The target was the head-tail adaptor protein of Brevundimonas, or possibly one domain of it. Its site comprised a helical face, with hydrophobic side chains flanked by charged ones, and the neighbouring strands and loops.

Target sequence: MTMADREARMLDAIYRVYGLQALWTPAAAGPVTTPVVRYQTQDDVAGLGQSEILMRSEVLFWRASDEQRPTDPGQGDLVEVTRPSGALFSYRVLSDPRLEPEGLEWRCVVQLLTV

Starting minibinder, 94 residues: SRRERFVRQASDLLNFLIAQLPIDSDAASNQVDSEELAEMLEDIIQQLKASASSSSADFERALYLFRRAIRALDSDDPRVKALRRLARELPRAA

The predicted pose of the binder on its target:
Amino acid sequence: MTMADREARMLDAIYRVYGLQALWTPAAAGPVTTPVVRYQTQDDVAGLGQSEILMRSEVLFWRASDEQRPTDPGQGDLVEVTRPSGALFSYRVLSDPRLEPEGLEWRCVVQLLTV
Amino acid sequence: SRRERFVRQASDLLNFLIAQLPIDSDAASNQVDSEELAEMLEDIIQQLKASASSSSADFERALYLFRRAIRALDSDDPRVKALRRLARELPRAA
């Protein structure tokens, strides 16, 4: 069994625990999709001369293998996520998604829409 | 050794995390899925233990999986933050 196979099985287990059903509506024309996403906050470091500033970002991940992955995701898309409590949270995609170096997940920065 | 100390500390934090997290918790299916994740994490820890004193290559492969797994866990949990800090402080094998 290869390391890639082991990492894929690891992600299977992770998504079974942390995966959230989402509804992804493109800002431009295109199909609505229903990927399973996982949500995290991430601390980013911004350099200002000799100082570092921690910035917290909200990010979504989804499997590159998800057949319901968004087809052409981009800035401005709407992602509605059902949390484990049953509560619905709406996010706006702030960054164009990037494939992570391992090639197994996509990642984008989002912003919670409060209303 | 440094690796063995790392493995012991990581194992203690992981066991504490598994035993005391209300990983919600709620539905029976979530309970089963949480147990599968815990078994996977324990398997990675056992691989780290088995290789800590014997094979640098096997240890680095297990450490890679460990770092990938803890990166995907809940980032707001203080025990996950402690695991991530521990993993960052371990120097690479020379």

All structures and changes in binding described here were predicted, and none was measured. The starting binder met the target mainly through helix 2, helix 3 and the loop after helix 3. Each mutant was made from, and compared with, the current lead, meaning the best design up to that point. Replacements always refer to the binder, and target residues are identified as such.

## Mutant 1: R71Q

In the presence of R71Q, predicted binding to the target appeared diminished. In helix 3, R71 had formed a salt bridge with target E100 and a backbone hydrogen bond to target Q40. Glutamine lacks the charge for that bridge, a possible cause, although the mutant could not be placed reliably. The starting design remained the lead.

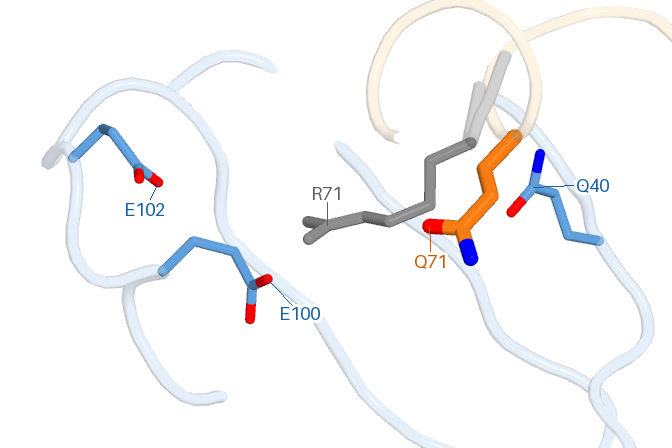
R71Q beside target Q40, E100 and E102, with the old side chain gray, the new one orange and target residues blue. Only one of the repeated predictions is pictured each time, with dashes for its possible hydrogen bonds; some don't hold up in repeat predictions, and the text doesn't count them.

## Mutant 2: D33Q, S34N, A72F

According to the prediction, the D33Q, S34N, A72F mutant bound worse than the current lead. Loop residue D33 had rested against target R16, S34 in helix 2 had grazed target V17, and A72 in helix 3 had contacted target I14 and Q40. No dependable pose emerged, so the loss could not be traced to any one replacement.

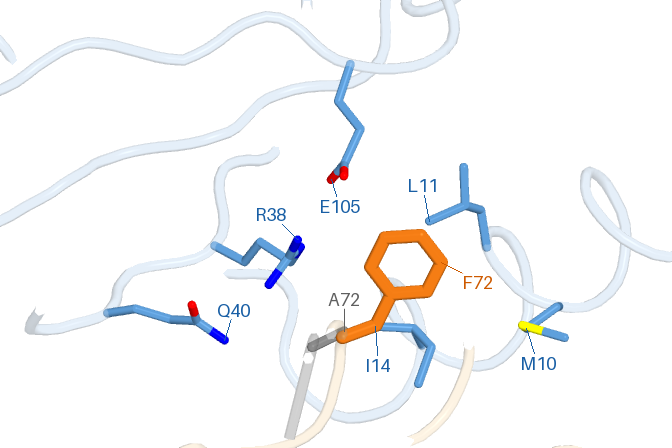
A72F among target M10, L11, I14, R38, Q40 and E105.

## Mutant 3: E36M, A69D

From what the model said, E36M with A69D likely diminished binding. The first removed the helix 2 charge that had paired with target R16, while the second put a carboxylate where helix 3 had lain against hydrophobic target M10. Either could have been costly, but the new arrangement was uncertain.

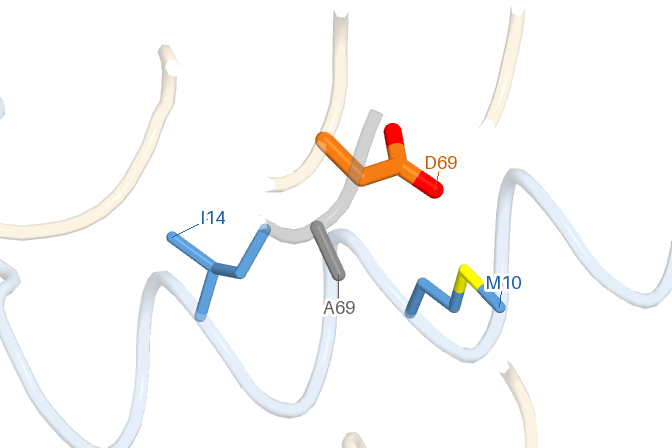
A69D near target M10 and I14.

## Mutant 4: I23V, S34L

With I23V and S34L, the binder's predicted hold on the target loosened. Loop residue I23 had made no lasting target contact, and S34 had only brushed target V17. These sparse contacts did not explain the loss, and the mutant gave no reliable pose.

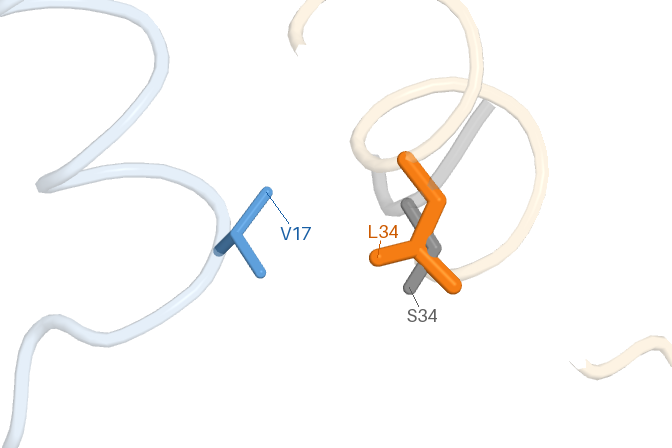
S34L near target V17.

## Mutant 5: D33E, R71S, L73Y

In the presence of D33E, R71S and L73Y, modelled binding appeared weaker. Serine, like glutamine earlier, could not keep the salt bridge to target E100. Tyrosine added a larger, more polar group where loop residue L73 had met target Y18, and glutamate lengthened the side chain beside target R16. The pose was unresolved, and their effects could not be separated.

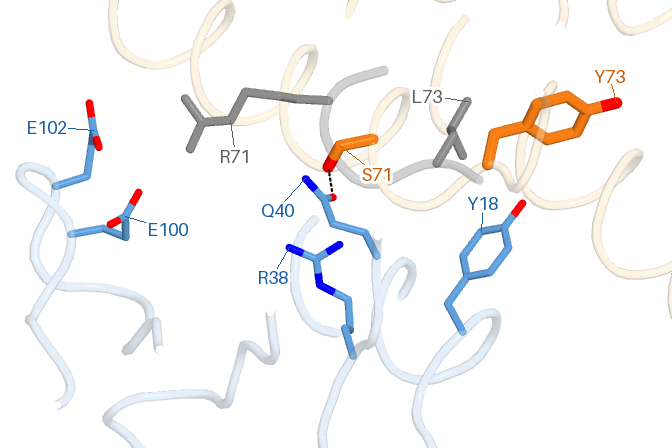
R71S and L73Y with target Y18, R38, Q40, E100 and E102.

## Mutant 6: D33S, M40D, D43E

The D33S, M40D, D43E mutant was predicted to bind less well than the current lead. In helix 2, M40 had lain against target M10 and D43 had scarcely reached target R6, while D33 had adjoined target R16. Trading a hydrophobic contact for a charge at position 40 was a plausible cause, though no trustworthy pose supported it.

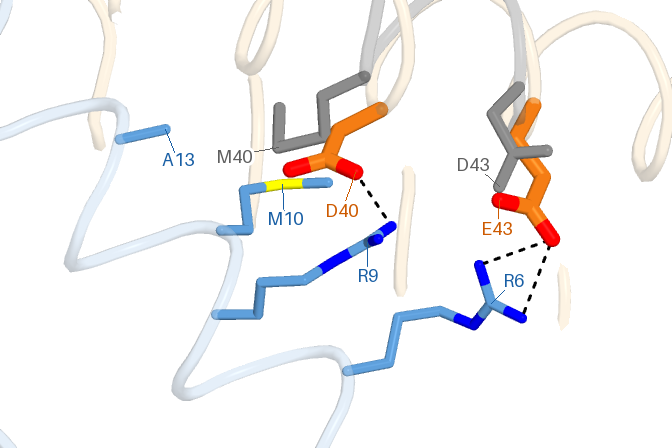
M40D and D43E facing target R6, R9, M10 and A13.

## Mutant 7: Q47I, A72D

The model indicated that Q47I with A72D likely reduced binding. Isoleucine could not supply the side-chain hydrogen bond from Q47, in helix 2, to target R6. Aspartate brought a short, charged group to where A72 had touched hydrophobic target I14. Both explanations were tentative, since the mutant's placement was unclear.

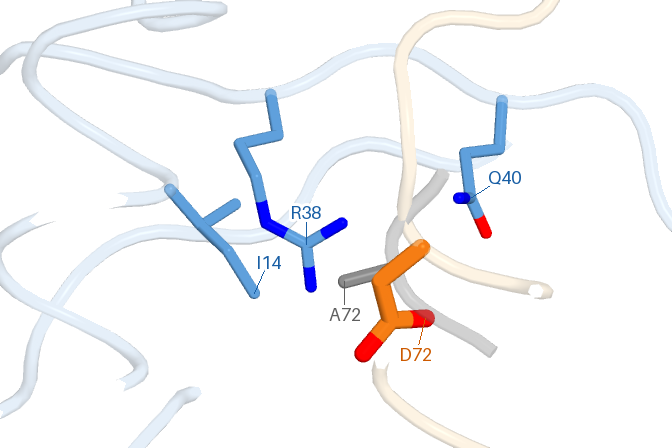
A72D near target I14, R38 and Q40.

## Mutant 8: D43H

With D43H, the computed hold on the target loosened. D43 had made only glancing contact with target R6, but its negative charge may have attracted that arginine in a way that largely neutral histidine could not. No dependable complex was obtained.

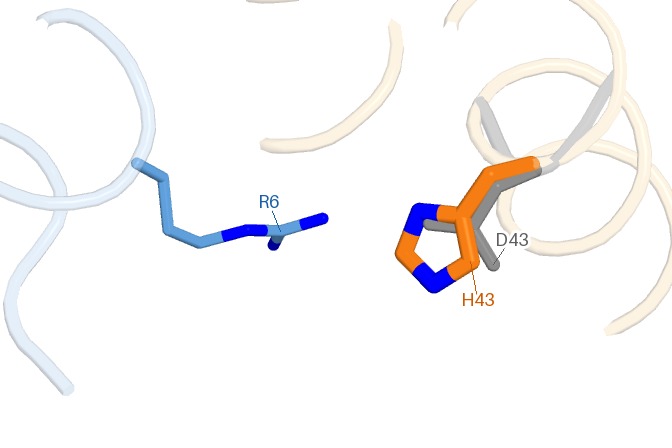
D43H near target R6, with the mutant laid onto the earlier design's pose.

## Mutant 9: E36I

In the presence of E36I, predicted binding appeared diminished. The replacement removed the acid that had formed a salt bridge with target R16. Although the new pose was uncertain, the result suggested a preference for negative charge here, consistent with the mutant containing E36M.

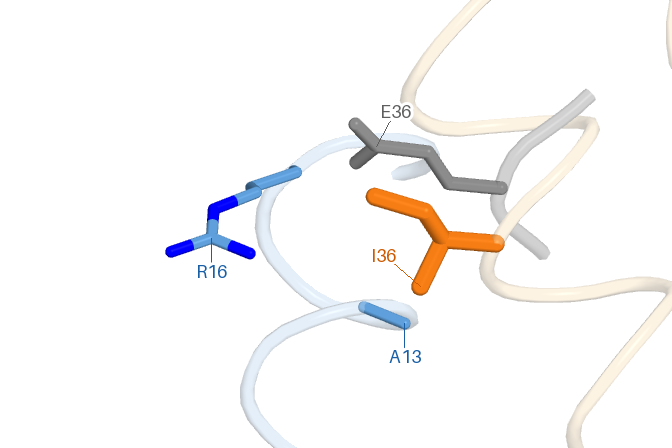
E36I beside target A13 and R16.

## Mutant 10: L65R, R68Y, D76H

According to the prediction, the L65R, R68Y, D76H mutant bound worse than the current lead, still the starting design. In helix 3, L65 had nestled against target M3, R6 and E7, and R68 had paired with target E7 and E102. Loop residue D76 had bonded to target T41 and R56. Each replacement altered a charge, which may have upset these interactions. Once again no reliable pose emerged, suggesting that the starting interface was easily disturbed.

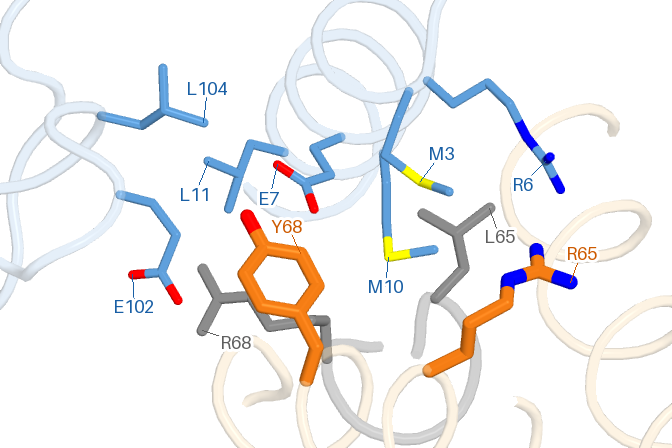
R68Y and L65R with target M3, R6, E7 and E102.

## Mutant 11: A72R

From what the model said, A72R likely enhanced binding by a large margin. Alanine had touched target I14 and made a backbone hydrogen bond to target Q40. Arginine kept the first contact, extended along target E7, L11 and R38, formed salt bridges with target E7 and E105, and made a backbone hydrogen bond to target R38.

Its long aliphatic stem and charged tip apparently suited a hydrophobic patch bordered by acids, outweighing the nearby like charge of target R38. Elsewhere, binder E36 gained a salt bridge with target R9. This mutant became the current lead.

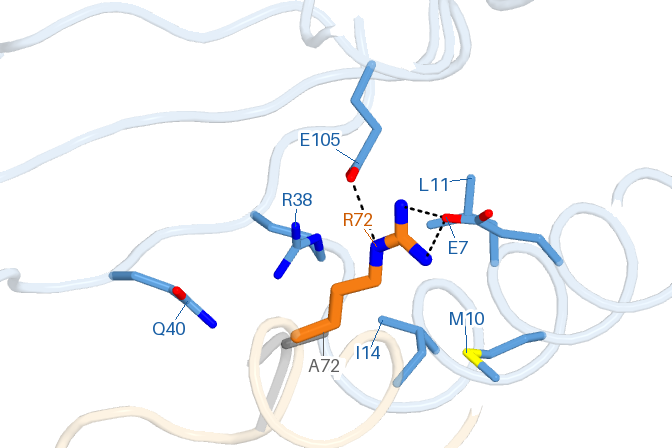
A72R among target E7, L11, I14, R38, Q40 and E105.

## Mutant 12: L37F

With L37F, the predicted hold on the target loosened sharply. In helix 2, leucine had fitted against target A13, I14 and V17, whereas phenylalanine only skimmed target Y18. The binder shifted, and its E36 lost the salt bridge with target R9. The rigid ring probably did not fit between the helices, and new contacts by binder M40 did not compensate.

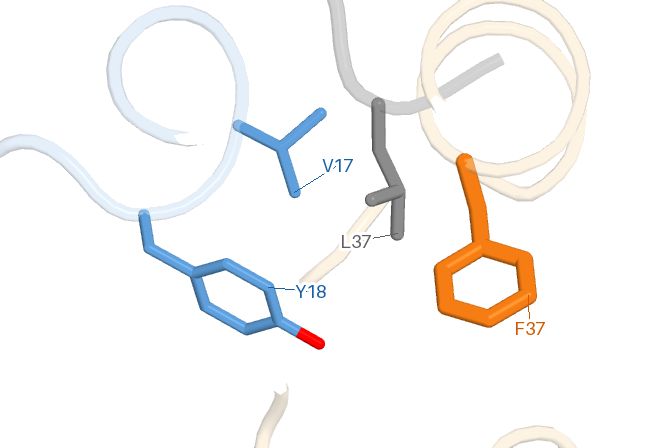
L37F near target V17 and Y18, with the old binder laid onto the new pose.

## Mutant 13: F16K, D74P

In the presence of F16K and D74P, modelled binding appeared enhanced. Position 16, in helix 1, had no persistent target contact before or after. Proline kept the contact that loop residue D74 had made with target Y18, while binder D76 lost its hydrogen bond to target T41. Proline may have stiffened the loop and suited the aromatic ring better, but neither replacement was tested alone. Both were carried forward with A72R.

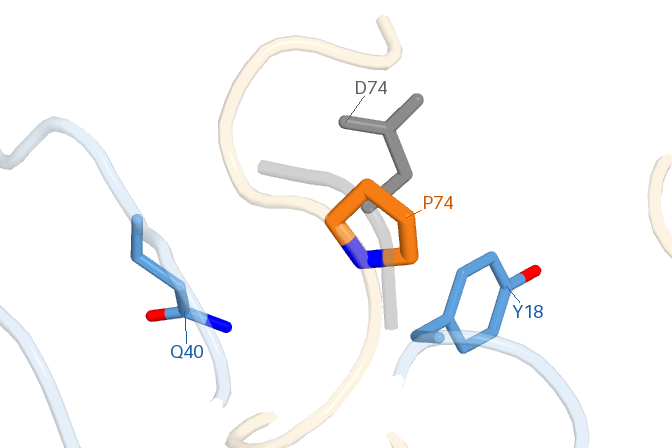
D74P beside target Y18 and Q40.

## Mutant 14: D33N

The D33N mutant was predicted to bind about as well as the current lead. Aspartate had rested on target R16, whereas asparagine merely brushed target V17. The charge and contact at this loop position therefore seemed dispensable. The lead stayed as it was.

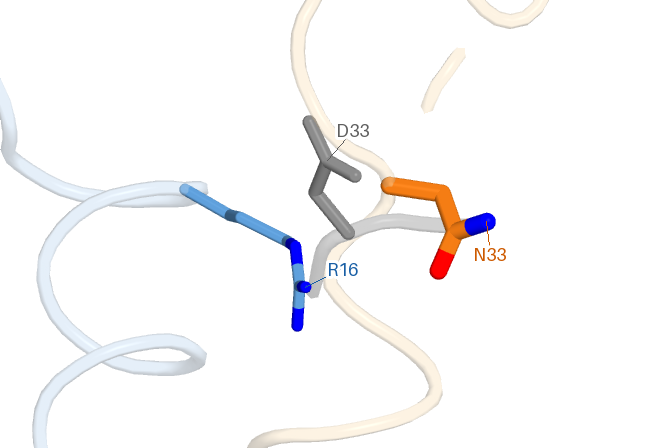
D33N near target R16.

## Mutant 15: L65T, P74V, R84L

The model suggested that L65T, P74V and R84L together likely diminished binding. L65 had sat against target M3 and R6, but threonine hardly reached the latter. Valine gave up proline's contact with target Y18, and position 84, in helix 4, lost a faint contact with target Q40. The salt bridge from binder D43 to target R6 also disappeared. Poorer packing probably outweighed gains elsewhere, although no single replacement could be blamed.

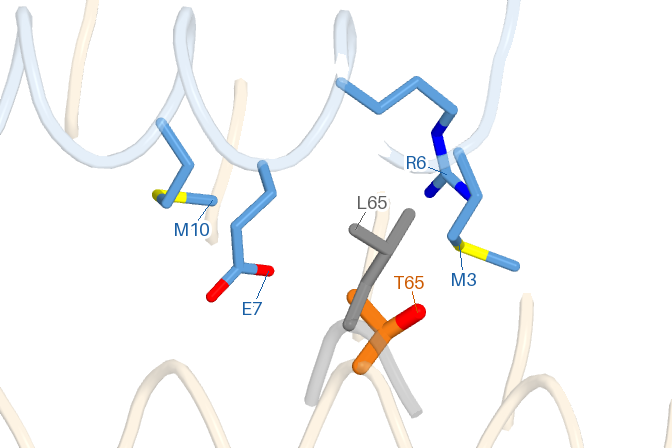
L65T facing target M3, R6, E7 and M10.

## Mutant 16: M40L

With M40L, the computed hold on the target was essentially unchanged. Leucine lay against target R9 and M10 as methionine had, while neighbouring hydrophobic contacts rearranged. Position 40 thus seemed to accept either nonpolar side chain. The replacement was not retained.

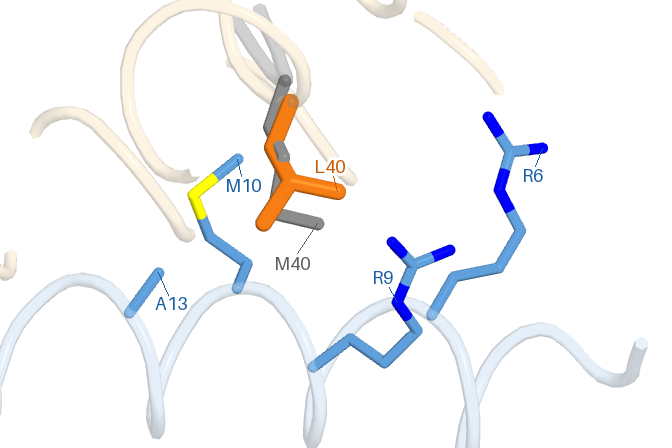
M40L facing target R6, R9, M10 and A13.

## Mutant 17: L65P, R71I, S75K

In the presence of L65P, R71I and S75K, predicted binding appeared greatly diminished. L65 had contacted target M3 and R6, R71 had made a backbone hydrogen bond to target Q40, and loop residue S75 had bonded to the backbone of target T41. Proline could have disrupted helix 3, and lysine could have crowded the target strand. Without a reliable pose, neither explanation could be established.

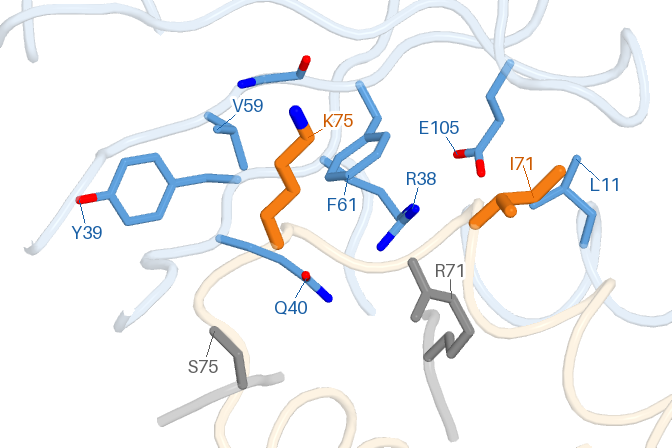
S75K and R71I near target R38, Y39, Q40 and E105, with the mutant laid onto the earlier design's pose.

## Mutant 18: D33N, I44M, A69S

According to the prediction, the D33N, I44M, A69S mutant bound better than the current lead. In helix 2, M44 settled against target M10, which isoleucine had only grazed. S69 preserved alanine's contact with that same methionine, and N33 lightly touched target R16 and V17. Binder L37, M40 and L41 gained contacts with target Y18, R6 and M10, respectively, while Q47 lost its hydrogen bond to target R6 and R72 its contact with target I14.

Since D33N alone had been neutral, fuller packing around target M10 was a reasonable explanation, although I44M and A69S were never separated. All three replacements were kept.

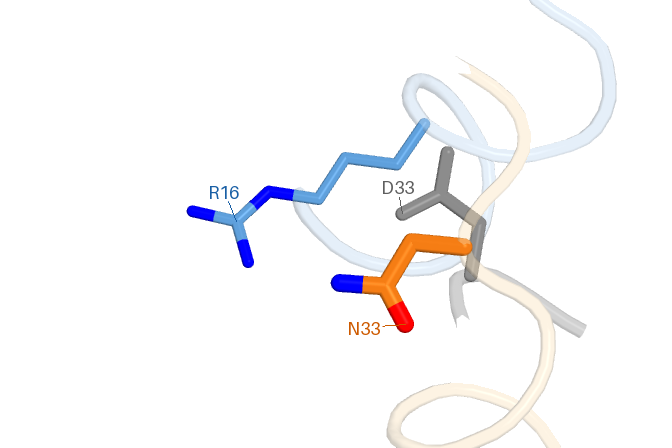
D33N beside target R16.

## The final design

Mutant 18 was the best design overall. It carried F16K, D33N, I44M, A69S, A72R and D74P, and was predicted to bind far better than the starting design, with a confidently modelled interface.

Final sequence: SRRERFVRQASDLLNKLIAQLPIDSDAASNQVNSEELAEMLEDMIQQLKASASSSSADFERALYLFRRSIRRLPSDDPRVKALRRLARELPRAA

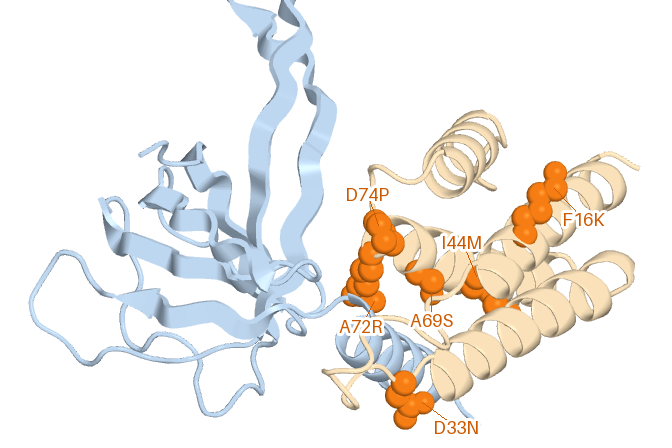
The final complex, with the target pale blue, the binder pale orange and side chains that differ from the start as orange spheres.

The predictions favored a hydrophobic centre bordered by complementary charges. The clearest gain came from arginine at binder position 72, long enough to reach target E7 and E105, alongside R68 pairing with target E7 and E102. Acids were favored at positions 36 and 43, opposite target R9 and R6. Between these charges, L37 covered target A13, I14, V17 and Y18, while M40, L41, M44 and a small residue at 69 surrounded target M10. L65 met target M3, and the segment from R71 to S75 engaged target Y18, Q40 and T41. Leucine was tolerated at 40, as was asparagine at 33.

The predictions disfavored phenylalanine at 37, loss of the acids at 36 or 43, and glutamine in place of R71. With less certainty, because these occurred only in combinations, they also argued against aspartate at 40, 69 or 72 and against a charged, polar or helix-breaking residue at 65.